Client: The target is an anti-sigma factor antagonist from an unclassified Limnothrix.

Target sequence: MVPMMYSPHVLELQGRCDTHSSADLRQQFEQLAQEVSATDTSAPVWLLDLSQVSSIDSSGLSAFIAGFKLARQQGGALLFCAPSDPVRMVFEIAQLDRVFPIYESQAAALAAWEQQTLEPTFNPLAA

Starting minibinder: PSAEDIERAAEPLRGFSDKEIDRYLDILKVVLQFLEDDPDVFDDGNEEVIAILKEYASVLQEILMQN

Backbone model:
């Protein structure tokens, strides 16, 4: 049984996104970017599941921004889903809800991404 | 942005502790640096958003001074 032809790389975060956890997250993004370059992977999609994240501070947000930029440099995207009310408020005050693709759930994010792939409105690197 | 729009958006912040206000001020610094480094983040340019973020920071700093 084949569940999907392809899927984004999902990162499920927990607790506070602060100085310590943001360092780990940055390292994960860097490793993912190295794998993309080393394997000639097209347009990576990375998904942050925020459903278990209770809060973020400036260090955590900086890591999100770094991952967002890094994914776009690879021709792909960083997606976000299921932010709690405190995290959603951070995005709204920071005006990043206008820039970050934020979805209600992993399923919603994956469905939206599959629609972009099937309908060539997505702006990937040249084939 | 109008003073009324900023006042309405800032209303949830008025109940925050000094620690929460400091956290948001640090958050705003990170975003302002991001927009300074990347001029094409917003489709219409970053200038309007930079102004909004600076106004939020000004409101937060006023709240700290009153606490």
């Amino acid at each position: 049984m084949v569940p999907m032809m392809y899927s984004p790389h999902v990162l499920e975060l927990q607790g506070r996104c602060d100085t310590h956890s943001s360092a780990d997250l940055r390292q994960q993004f860097e490793q993912l970017a190295q794998e993309v370059s080393a394997t000639d992977t097209s347009a990576p999609v990375w998904l942050l599941d925020l459903s278990q994240v209770s809060s973020i501070d400036s260090s955590g947000l900086s890591a999100f921004i770094a991952g967002f930029k890094l994914a776009r440099q690879q021709g792909g995207a960083l997606l976000f889903c299921a932010p709690s009310d405190p995290v959603r408020m951070v995005f709204e005050i920071a005006q990043l809800d206008r820039v970050f693709p934020i979805y209600e759930s992993q399923a919603a994010a994956l469905a939206a991404w599959e629609q972009q792939t099937l309908e060539p409105t997505f702006n990937p690197l040249a084939a | 942005p109008s003073a009324e729009d900023i006042e309405r958006a800032a209303e949830p912040l008025r109940g925050f502790s000094d620690k929460e206000i400091d956290r948001y001020l640090d958050i705003l610094k990170v975003v302002l640096q991001f927009l300074e480094d990347d001029p094409d983040v917003f489709d219409d340019g970053n200038e309007e958003v930079i102004a909004i973020l600076k106004e939020y920071a000004s409101v937060l700093q006023e709240i700290l001074m009153q606490n």

Consultant: All structures and binding effects here are computed predictions, not experimental measurements.

Client: Binder Ile27, in helix 2, touches target Asp57, Ser58 and Val90. How does I27H rank against the starting baseline?

Consultant: Far below it in predicted binding. Histidine hydrogen-bonds to the target's Ile56 backbone, while binder Arg23 loses that bond. A polar ring probably suits this partly hydrophobic site poorly.

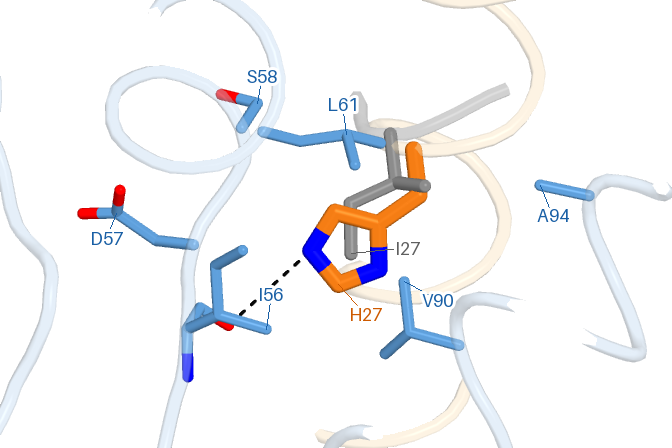
I27H near target Ile56, Asp57 and Val90, with the old side chain gray, the new orange and target residues blue. Only one of the repeated predictions is pictured each time, with dashes for its possible hydrogen bonds; the description keeps to bonds found in a majority of the models.

Client: Binder Leu13, in helix 1, contacts target Ile93. Is L13I stronger, weaker or unchanged?

Consultant: About unchanged, as modelled. Isoleucine only grazes Ile93, suggesting some slack here. Leucine stays.

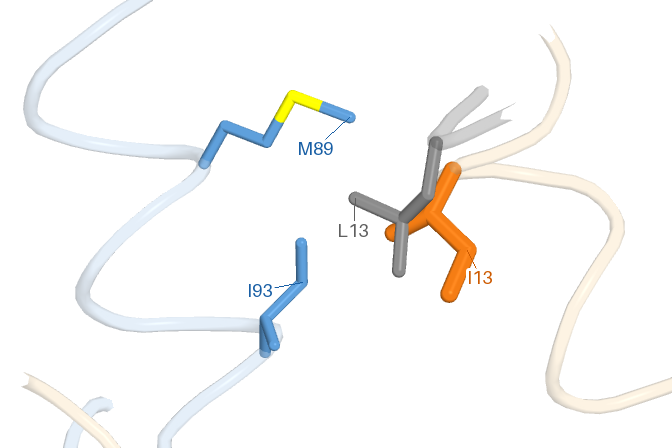
L13I beside target Met89 and Ile93.

Client: D5R/I27H repeats the histidine and replaces binder Asp5, which has no steady target contact. What happens to the complex?

Consultant: It is predicted to weaken greatly. Arg5 in binder helix 1 forms a salt bridge with target Asp97, but histidine again takes over the bond to target Ile56 and probably remains the liability.

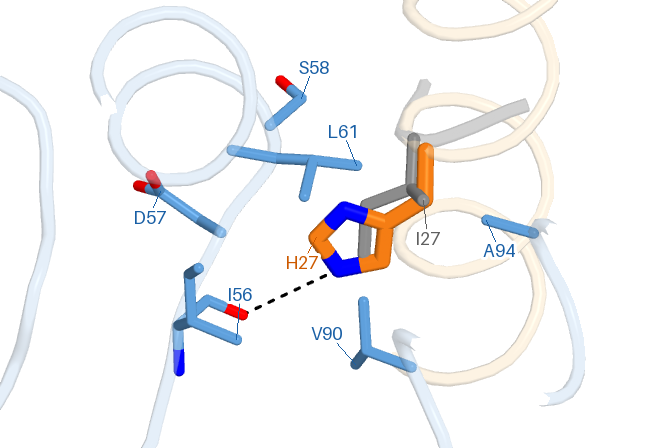
I27H among target Ile56, Asp57, Leu61 and Val90.

Client: Binder Pro12 in helix 1 touches target Met89, and Val49 in helix 3 touches target Gln95. Does P12L/V49E make a better or worse binder?

Consultant: A better one by prediction, and it becomes the baseline. Both contacts persist, and glutamate adds a salt bridge to target Arg98. Replacing proline may also steady helix 1, so neither change can take sole credit.

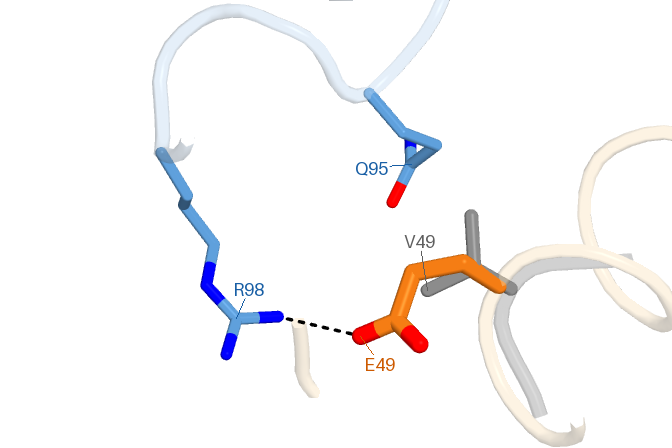
V49E beside target Gln95 and Arg98.

Client: Binder Asp26 grazes target Ser58, and loop residue Asp38 pairs with target Lys69. Where does D26Y/D38Q rank?

Consultant: Far below the baseline in predicted binding. No reliable bound arrangement emerges. Losing the salt bridge is a plausible cause, but so is adding a bulky tyrosine.

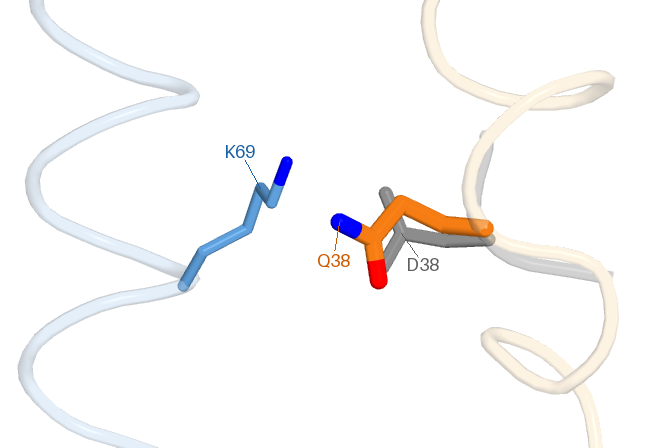
D38Q near target Lys69, with the variant superimposed on the earlier pose.

Client: Binder Arg23, in helix 2, hydrogen-bonds to the target's Ile56 backbone. Does R23L count as stronger, weaker or unchanged?

Consultant: Essentially unchanged in the predictions. Leucine rests against target Asp57, which binder Ile27 stops touching. The hydrogen bond seems dispensable, so its loss alone is unlikely to explain I27H. Arginine stays.

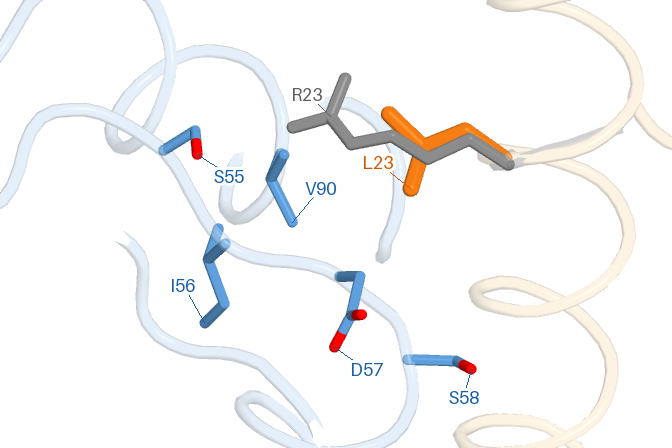
R23L beside target Ile56 and Asp57.

Client: R23D/L53H replaces that arginine and binder Leu53, which contacts target Ala94 and Gln95 from helix 3. What does that do to the complex?

Consultant: It weakens the modelled complex sharply. Aspartate makes no steady contact, while histidine keeps Gln95 and bonds to the Ala94 backbone. Repulsion from target Asp57 or burial of a polar ring could be responsible.

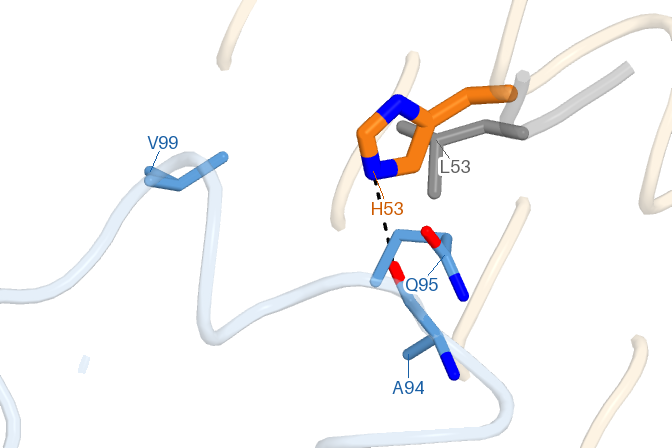
L53H near target Ala94 and Gln95, with the old binder superimposed on the new pose.

Client: Binder Ile27 still touches target Asp57, Ser58 and Val90. Is I27H better or worse on this baseline?

Consultant: Much worse, by prediction. Histidine again bonds to target Ile56 in place of binder Arg23, and binder Tyr56 loses target Ile93. The new bond probably cannot repay the cost of stripping water from histidine.

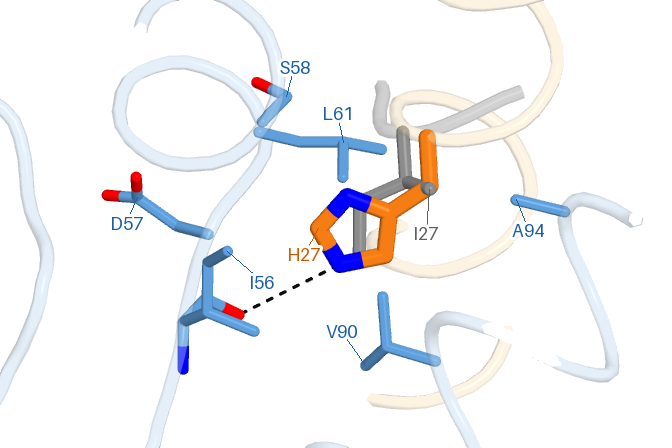
I27H with target Ile56, Ser58, Leu61 and Val90.

Client: Binder Arg23 bonds to target Ile56, and loop residue Phe42 lies against target Arg98 and Val99. How does R23M/F42Q rank?

Consultant: Far below the baseline in computed binding. Methionine only brushes Ile56, glutamine has no steady contact, and binder Val41 loses Val99. Since R23L is tolerated, I suspect the missing aromatic ring, though that change is not isolated.

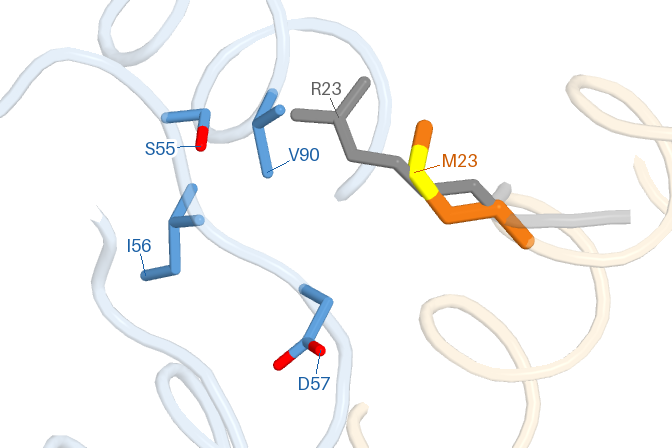
R23M near target Ile56 and Asp57.

Client: R23A/V41L replaces the same arginine and binder Val41, a loop contact for target Val99. Stronger, weaker or unchanged?

Consultant: Much weaker, as predicted. Leucine keeps Val99, but alanine makes no steady contact and binder Tyr24 loses target Val90. Either too little bulk at 23 or too much at 41 might explain it.

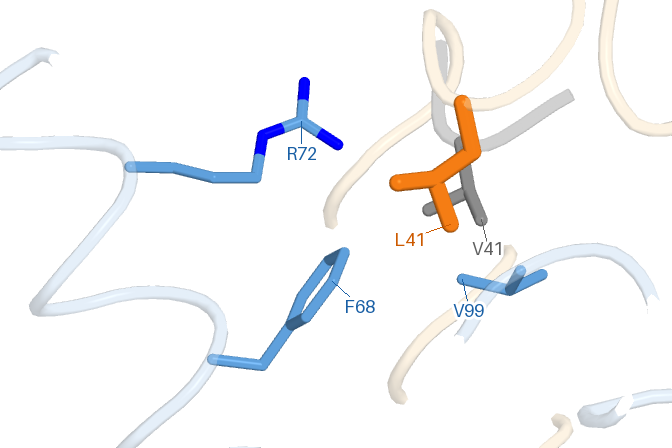
V41L near target Phe68, Arg72 and Val99.

Client: Binder Ala9 in helix 1 grazes target Ile93, and Ile27 meets target Asp57, Ser58 and Val90. How does A9Q/I27N affect the complex?

Consultant: It is expected to weaken. Glutamine contacts Ile93, while asparagine bonds to the Ser58 backbone and touches target Leu61 but loses Val90. This fits a nonpolar preference at 27, without excluding an effect from A9Q.

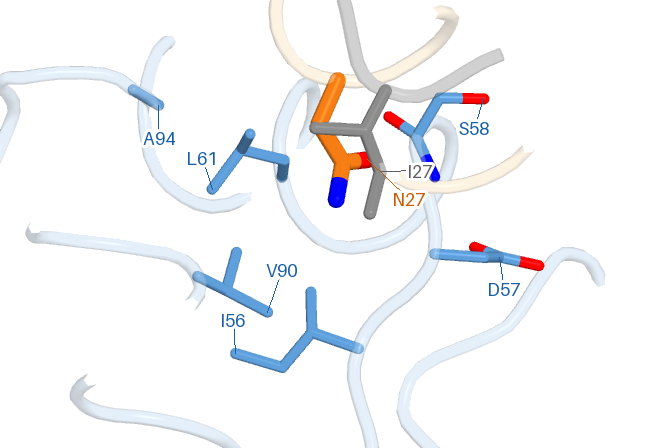
I27N among target Ser58, Leu61 and Val90.

Client: Binder Ile21, in helix 2, has no steady target contact. Is I21A better or worse?

Consultant: Better in predicted binding, so it joins the baseline. Alanine has no steady contact either, leaving the gain unexplained by the interface. Its strong tendency to form helices may help.

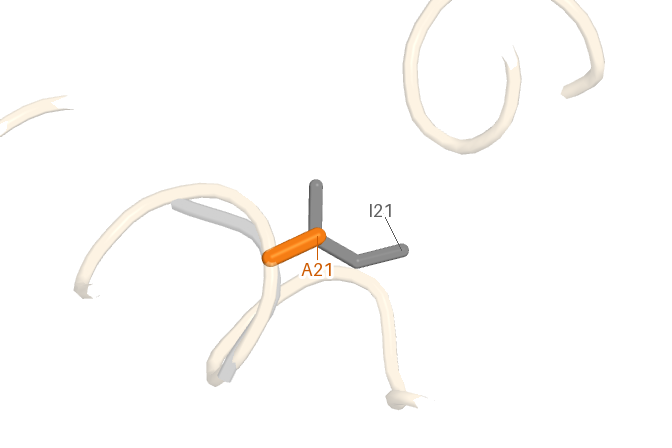
I21A, with no target residue close enough to draw.

Client: Binder Val31, in helix 2, touches target Leu96. Where does V31Y rank?

Consultant: Far below the new baseline, as modelled. Tyrosine contacts target Ala94, Leu96 and Val99 and bonds to the target's Gln95 backbone. However, binder Phe34 loses Leu96, and binder Ile52 and Leu53 lose Gln95. The large ring probably wedges its neighbours away.

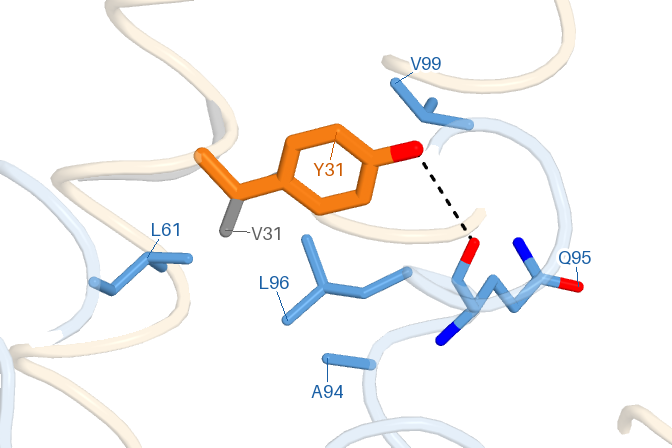
V31Y among target Ala94, Gln95, Leu96 and Val99.

Client: V31A/Y56F shrinks that valine and alters binder Tyr56, which touches target Ile93 from helix 3. Stronger, weaker or unchanged?

Consultant: Predicted binding is about unchanged, and neither change is kept. Alanine contacts target Ala94 instead of Leu96, and phenylalanine retains Ile93. In this pairing, less bulk at 31 and a missing hydroxyl at 56 seem acceptable.

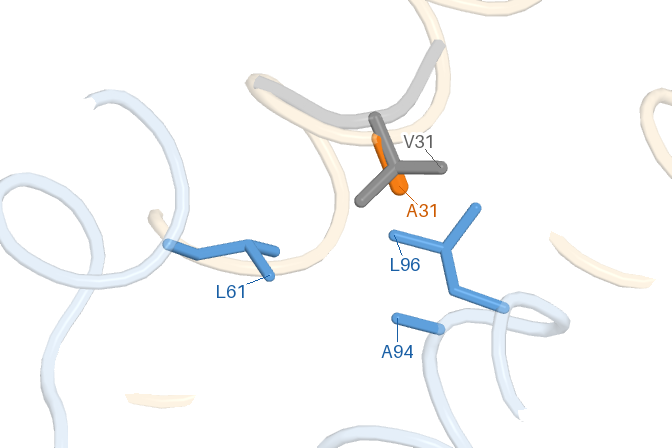
V31A near target Leu61, Ala94 and Leu96.

Client: Binder Phe42 now touches target Val99. What does F42Y do to the complex's strength?

Consultant: Nothing notable in the predictions, so phenylalanine stays. Tyrosine keeps Val99 and adds contact with target Gln95, including a backbone hydrogen bond. That bond may merely replace one with water.

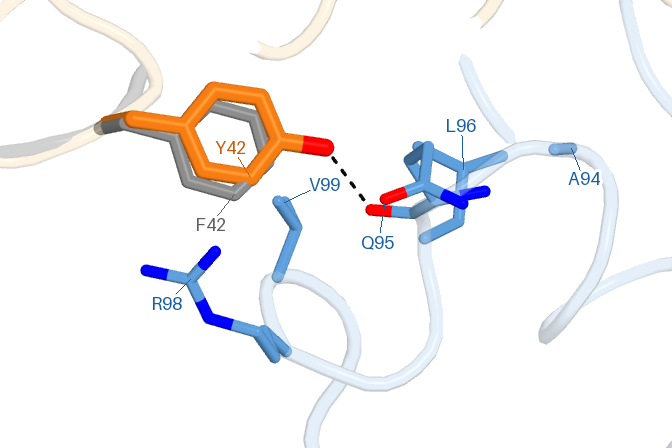
F42Y beside target Gln95 and Val99.

Client: Binder Glu49 now contacts only target Gln95. Is E49Y better or worse?

Consultant: Neither; computed binding is comparable, and glutamate stays. Tyrosine touches Gln95 and target Arg98, hydrogen-bonding to the latter. This position apparently accommodates quite different side chains.

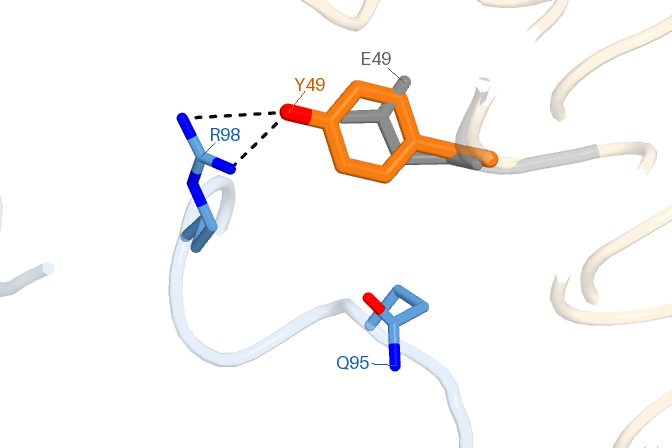
E49Y beside target Gln95 and Arg98.

Client: Binder Leu28, in helix 2, rests on target Ile93. How does L28Y rank?

Consultant: Below the baseline in predicted binding. Tyrosine adds target Ala94 and a bond to the Ile93 backbone, but binder Ile27, Ile52 and Tyr56 lose target Asp57, Gln95 and Ile93, respectively. Crowding is the likely cause.

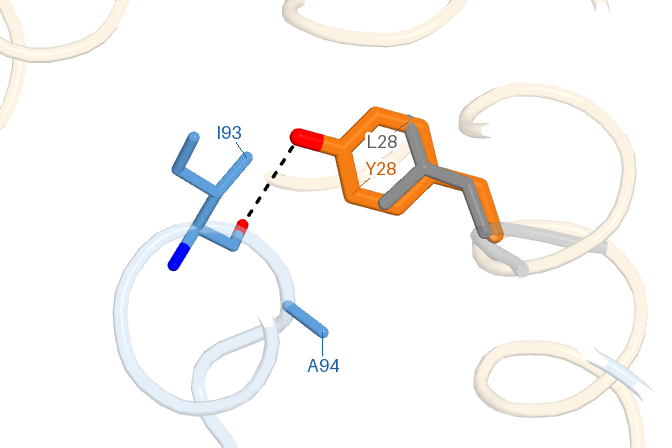
L28Y beside target Ile93 and Ala94.

Client: Binder Asp26 grazes target Ser58, and binder Leu53 contacts target Ala94 and Gln95. Is D26E/L53F stronger, weaker or unchanged?

Consultant: Weaker, as modelled. Glutamate still only brushes Ser58, while phenylalanine keeps Gln95 but loses Ala94, and binder Ile52 loses Gln95. The ring may fit poorly, although the two changes cannot be separated.

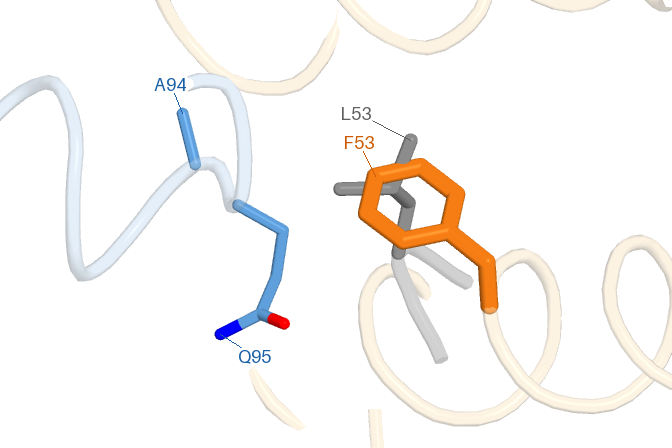
L53F near target Ala94 and Gln95, with the old binder superimposed on the new pose.

Client: Which design is best overall?

Consultant: P12L/I21A/V49E, which is predicted to bind far better than the start, with a confidently modelled interface.

Final sequence: PSAEDIERAAELLRGFSDKEADRYLDILKVVLQFLEDDPDVFDDGNEEEIAILKEYASVLQEILMQN

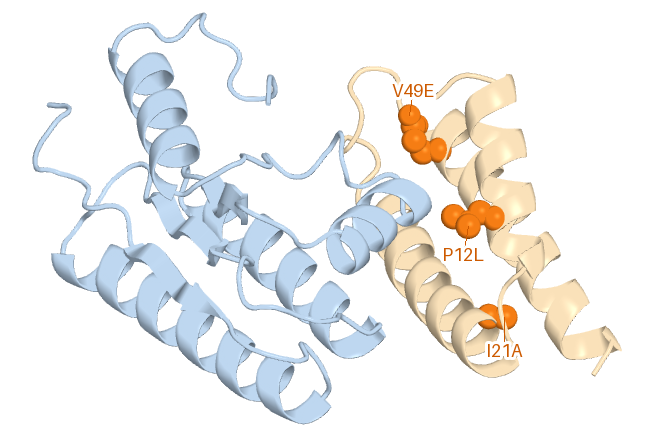
The final complex, with the target pale blue, the binder pale orange and side chains that differ from the start as orange spheres.

Client: What does this target want from a binder?

Consultant: The predictions favor closely fitted, largely nonpolar contacts. Binder helix 2 supplies Tyr24, Ile27 and Leu28 to the target's Met89, Val90 and Ile93 patch, supported by binder Leu13, Phe16 and an aromatic ring at 56. Binder Val31 and Phe34 cover target Leu96, with Phe34 also reaching target Ile65 and Phe68.

In the binder's loop, Asp38 pairs with target Lys69, while Val41 and an aromatic ring at 42 cover target Val99. Binder Glu49, Ile52 and Leu53 line target Gln95. Many of these contacts are never varied alone, so their individual importance is uncertain.

The predictions also favor binder Leu12 with Glu49, and Ala21 away from the interface. They tolerate leucine at 23 and tyrosine at 42 or 49. They argue against polar residues at 27, tyrosine at 28 or 31 and, less certainly, replacing binder Asp38 or Leu53, or removing the ring at 42. Preserving the fit appears to matter more than adding hydrogen bonds.